Client: My target is an RloB domain-containing protein from Erysipelotrichales: MVKRVGQKKRGNPSRKTKKIILMGTEGSNQTERKYFSSFNQLQNEYRILFSKGNNTDPVGVVNDLLKGAKKEELDLKHGDALACFIDVDFKSGREKELKEAIKLAKKKNVDLYLSNPCFEIWYLLHFRYSTKSYCSNDEVIKELSAYIQDYSKSKDVFELIIGKLETAFKNAKKLEDYHFENGTLDAIKKIPSTEVYKIVDKIIQNKSD

My starting design is a 66-residue minibinder: ERDRRRDDRREDDEAFLRFRRIVIRYLRRKLAKKGLSPELIEILLELINRLTREIERLEERERRRR

Where do they meet?

Consultant: At a mostly helical site, where target residues L42, F158, I162, L165, F169 and I204 offer a hydrophobic surface alongside acidic E159, E166 and D201. The binder's first helix lays F19, I22, V23 and Y26 on that surface, while its K30, R20 and R18 pair with those acids, respectively. All structures and binding outcomes here are computed rather than measured.

Client: Does the D12K, F16I variant bind more tightly or more loosely than the start?

Consultant: More loosely, by prediction. In the starting helix, D12 has no steady target contact and F16 only grazes target E166. The variant cannot be placed confidently, so the contacts leave the loss unexplained. The start remains the working design.

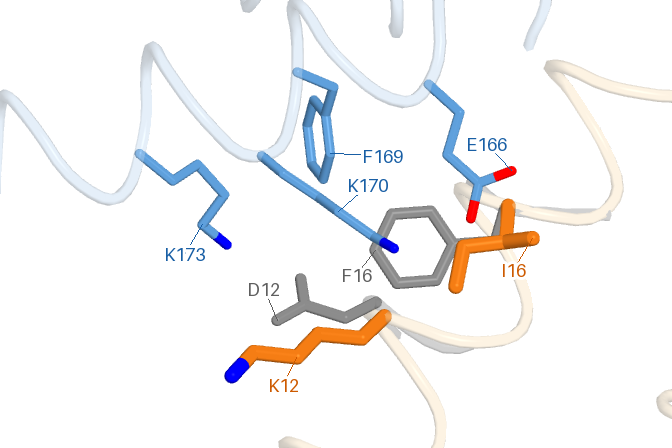
Binder D12K and F16I are overlaid on the earlier pose near target E166, F169 and K170, with old side chains gray, new ones orange and target residues blue. Throughout, dashed lines are the polar contacts of just the one model drawn; the text goes by what most predictions agree on, which may be fewer bonds.

Client: Which direction does binding move with F19I and Y26K?

Consultant: Sharply downward in the prediction, with no reliable pose. Binder F19 normally covers target L165, E166, F169 and I204, while Y26 covers target L42, F158, E159 and I162. Removing both rings probably costs hydrophobic packing, though their shares cannot be separated.

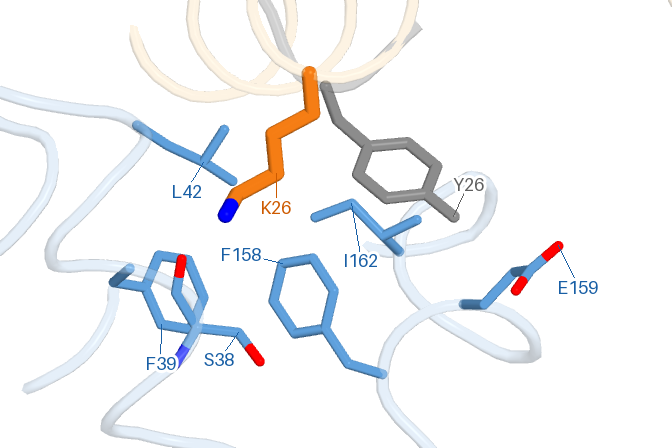
Binder Y26K is overlaid on the earlier pose near target L42, F158, E159 and I162.

Client: True or false: F19V with R20F binds less tightly than the working design.

Consultant: True, it is predicted to bind far less tightly. Valine has less reach than binder F19, and phenylalanine cannot reproduce R20's salt bridge to target E166. Either could matter, but the variant's placement is uncertain.

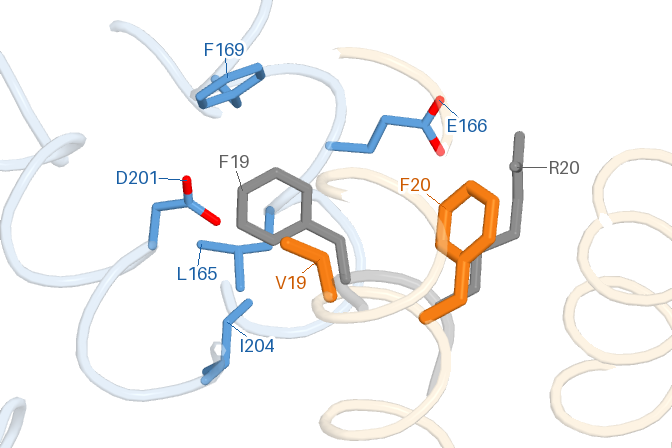
Binder F19V and R20F are overlaid on the earlier pose near target L165, E166, F169 and I204.

Client: Is A15G with Y26F predicted to be an improvement?

Consultant: No, a large step backward, with no dependable pose. Binder A15 has no steady contact, but glycine may destabilize the first helix. Y26F keeps the ring and removes a hydroxyl that might matter near target E159. Neither explanation is isolated.

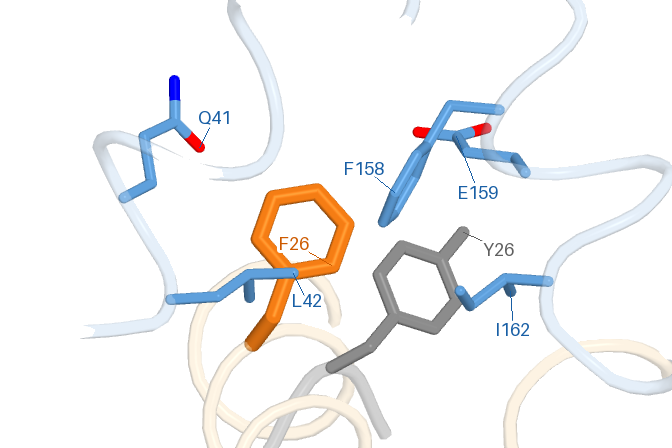
Binder Y26F is shown with target Q41, L42, F158, E159 and I162.

Client: Would dropping R18N with Y26L from the panel mean missing a better binder?

Consultant: No, predicted binding declines steeply. Asparagine lacks the charge that pairs binder R18 with target D201, and leucine lacks Y26's broad aromatic face. Without a trustworthy pose, these remain plausible causes only.

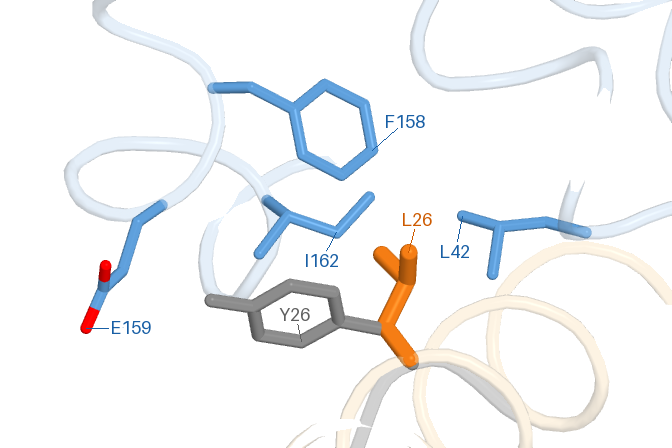
Binder Y26L is overlaid on the earlier pose near target L42, F158, E159 and I162.

Client: Does D12M with A15K bind more tightly or more loosely than the working design?

Consultant: Much more tightly, by prediction. Neither original residue holds a steady contact, whereas M12 rests against target K170 and K15 forms a salt bridge with target D201. The pose shifts: binder F16 gains target L165 and I204, binder R18 gives up target D201, I204 and Q205, and binder D13 approaches the similarly charged target E166. The gain may come from this reseating as well as the new side chains. Both substitutions enter the working design.

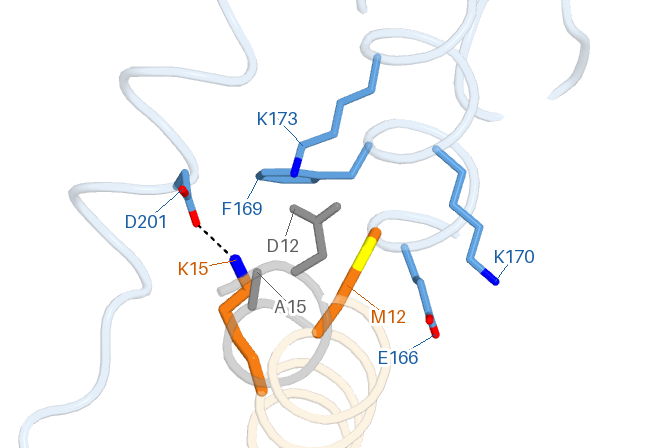
Binder D12M and A15K are shown with target E166, F169, K170 and D201.

Client: Which way does binding move with F16Q and I22V?

Consultant: Far downward in the prediction, leaving no reliable pose. In the working design, F16 now lies against target L165, E166, F169 and I204, and I22 against target L42. Polar glutamine and smaller valine probably cover those surfaces poorly.

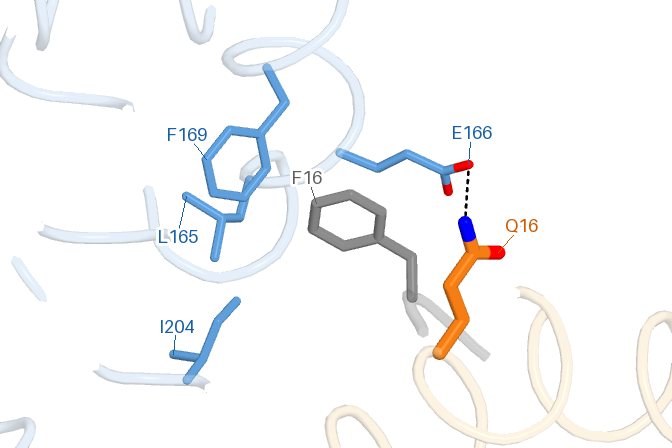
Binder F16Q is shown with target L165, E166, F169 and I204.

Client: True or false: D13E with R20Q binds less tightly than the working design.

Consultant: True, modelled binding weakens. Binder E13 keeps its negative charge and just brushes target E166, while Q20 loses the salt bridge to that residue and finds no steady replacement. The missing bridge is the likelier cause.

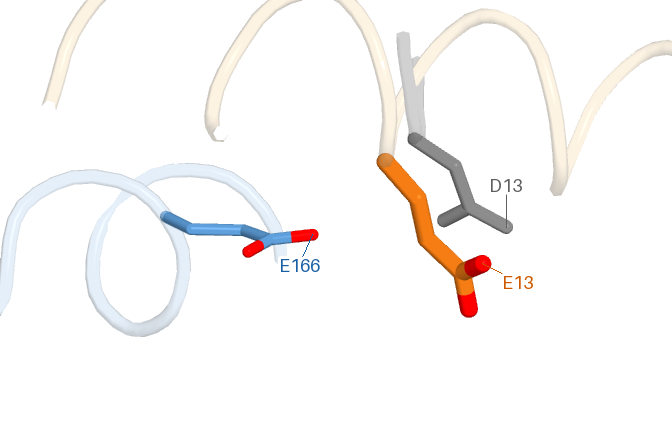
Binder D13E is shown with target E166.

Client: Is F16L with R29W expected to improve on the working design?

Consultant: No, it is a large step backward. Binder L16 retains target E166 but loses L165, F169 and I204. Farther along the helix, W29 leans on target Q41, where arginine makes a backbone hydrogen bond. The pose shifts and binder F19 moves toward target F169, apparently without making up for the losses.

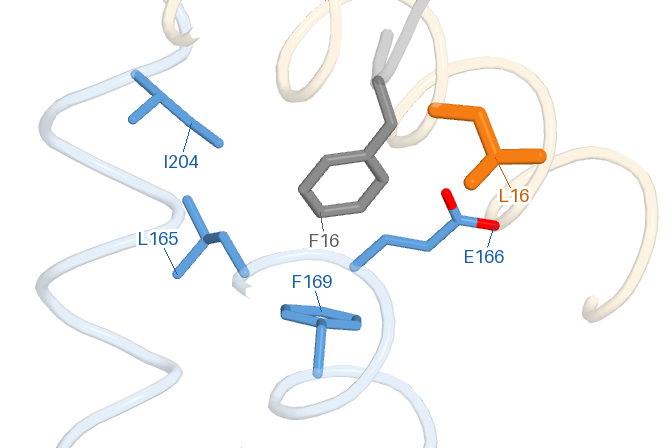
Binder F16L is shown with target L165, E166, F169 and I204.

Client: If I drop F19L with L51F, do I miss a better binder?

Consultant: No, it is predicted to bind about the same. Binder L19 keeps target L165 and I204 but loses L42 and I162. On the second helix, F51 settles against target G163, which L51 only grazes, and binder L47 joins it. Gains may offset losses, and neither substitution is kept.

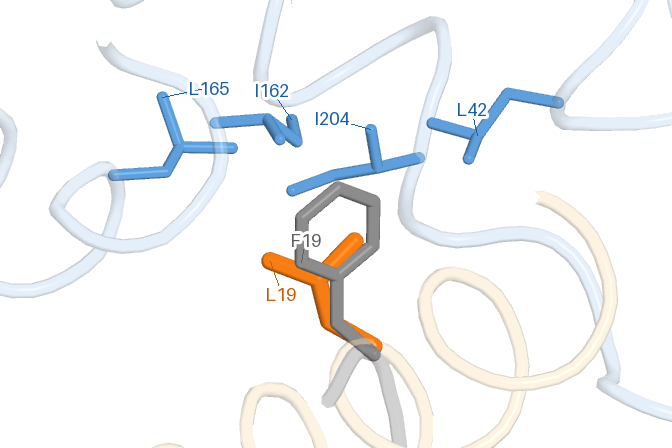
Binder F19L is shown with target L42, I162, L165 and I204.

Client: Is binding tighter or looser with K15R and L51N?

Consultant: Looser, by prediction. Binder R15 preserves the bridge to target D201 and adds packing against F169, while N51 loses the faint contact with target G163. The pose also shifts, taking binder F16 off target L165 and I204, which may outweigh the added contact.

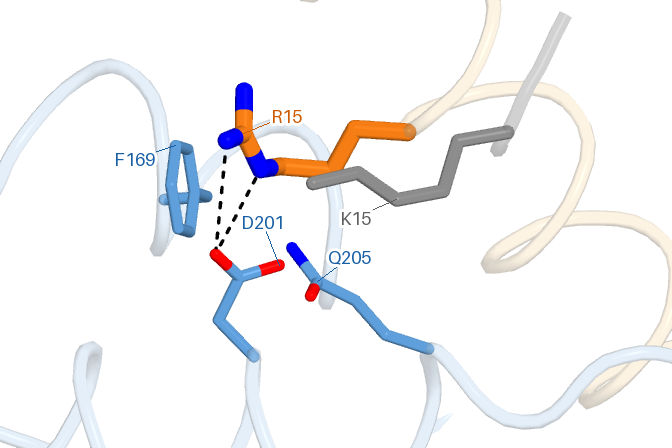
Binder K15R is shown with target F169, D201 and Q205.

Client: Which direction does binding take with D13M and R50L?

Consultant: Downward, as computed. Binder D13 sits near target E166, and second-helix R50 near target K164, both pairings of like charges. Neither replacement makes a steady contact. Removing repulsion would ordinarily help, so the contacts do not explain this result.

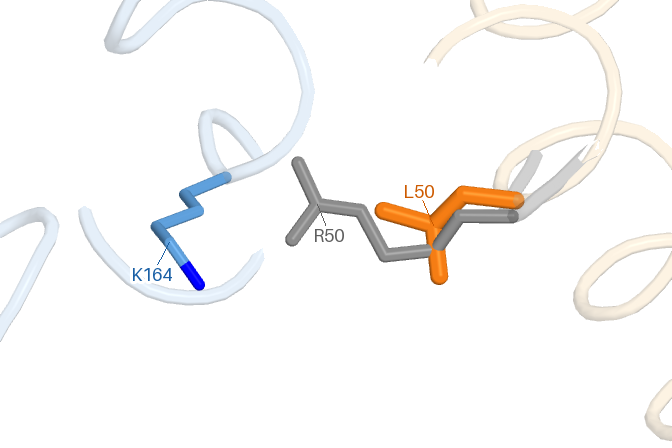
Binder R50L is shown with target K164.

Client: True or false: R18K with K30R binds less tightly than the working design.

Consultant: False; predicted binding is roughly equal. Binder K18 rests on target N206, which R18 only brushes. R30 keeps the salt bridge to target E159 and, along with binder Y26, adds packing there. Both substitutions conserve charge, which may explain the tolerance. Neither is carried forward.

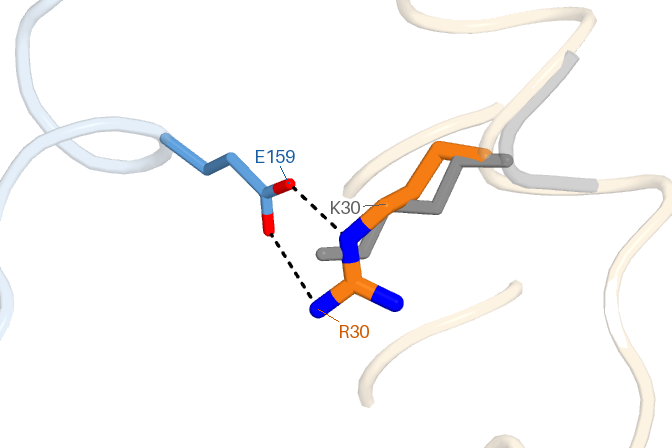
Binder K30R is shown with target E159.

Client: Is I22L with I43F a predicted improvement?

Consultant: Yes, an improvement. On the second helix, I43 has no steady contact, but the larger F43 reaches target E159 and L160. Binder L22 touches target L42 less than isoleucine does, while binder V23 gains that residue and Y26 gains target E159. The added aromatic surface plausibly helps, though its effect is not isolated. Both substitutions join the working design.

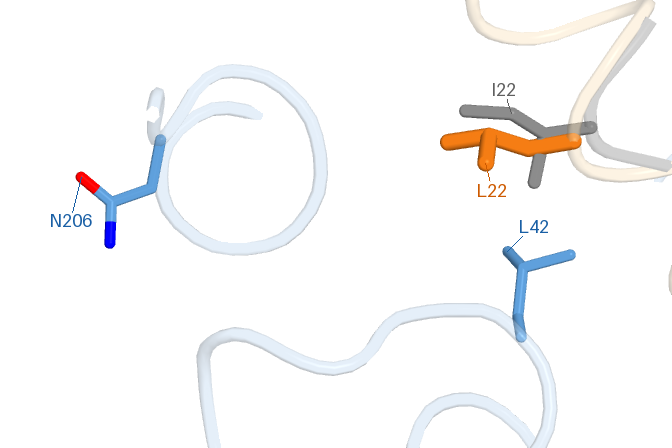
Binder I22L is shown with target L42 and N206.

Client: Would leaving out F16W with L51I mean missing a better binder?

Consultant: Yes, keep it; it is predicted to bind better. Binder W16 meets the same target residues as phenylalanine, L165, E166, F169 and I204, and its larger ring may cover them more fully. Binder I51 only skims target G163, as leucine does, and binder D13 no longer crowds target E166. The credit belongs to the pair, and both are kept.

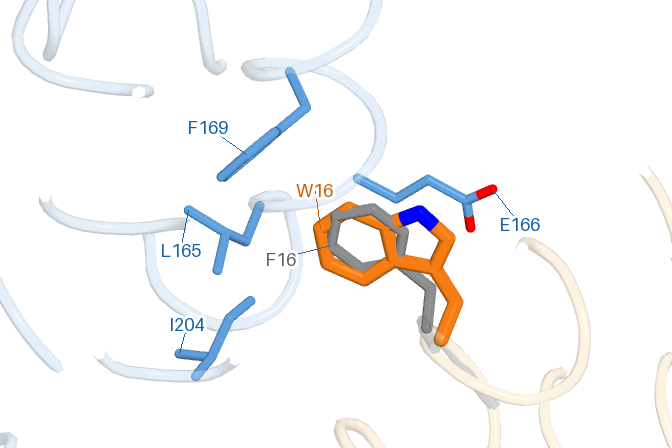
Binder F16W is shown with target L165, E166, F169 and I204.

Client: Which design is best overall?

Consultant: The one carrying D12M, A15K, F16W, I22L, I43F and L51I. Its interface is confidently modelled, and it is predicted to bind far better than the start: ERDRRRDDRREMDEKWLRFRRLVIRYLRRKLAKKGLSPELIEFLLELINRITREIERLEERERRRR

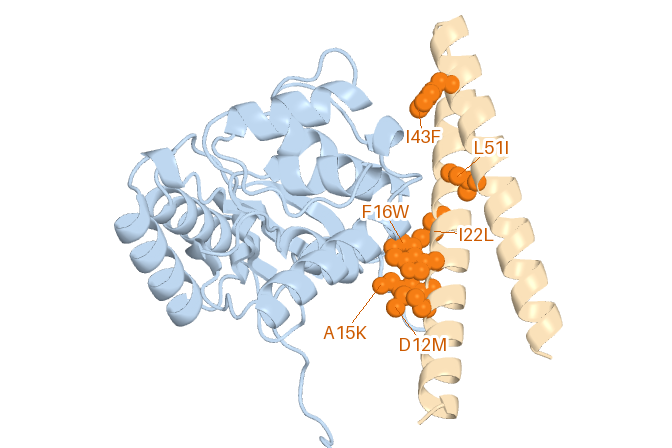
The final complex shows the target in pale blue and the binder in pale orange, with side chains that differ from the start as orange spheres.

Client: What does this target want from a binder?

Consultant: The predictions favor a hydrophobic helix face bordered by positive charges. At binder position 16, they favor a large aromatic over target L165, F169 and I204. Binder F19 and V23 extend that cover to target I162, and Y26 lies against target L42 and F158, hydrogen bonding to E159 in the final model. Position 19 tolerates leucine, at least alongside L51F. On the second helix, F43 adds contact with target E159 and L160.

Around that core, they favor binder K15 for target D201, R20 for target E166, and lysine or arginine at 30 for target E159, with binder R29 hydrogen bonding to the backbone of target Q41.

They disfavor variants with leucine, isoleucine or glutamine at binder position 16, isoleucine or valine at 19, glycine at 15, a neutral residue at 20, or lysine, leucine or phenylalanine at 26. Removing like charges is no guarantee of a gain either. Because the substitutions come in pairs, each single-position preference remains an inference.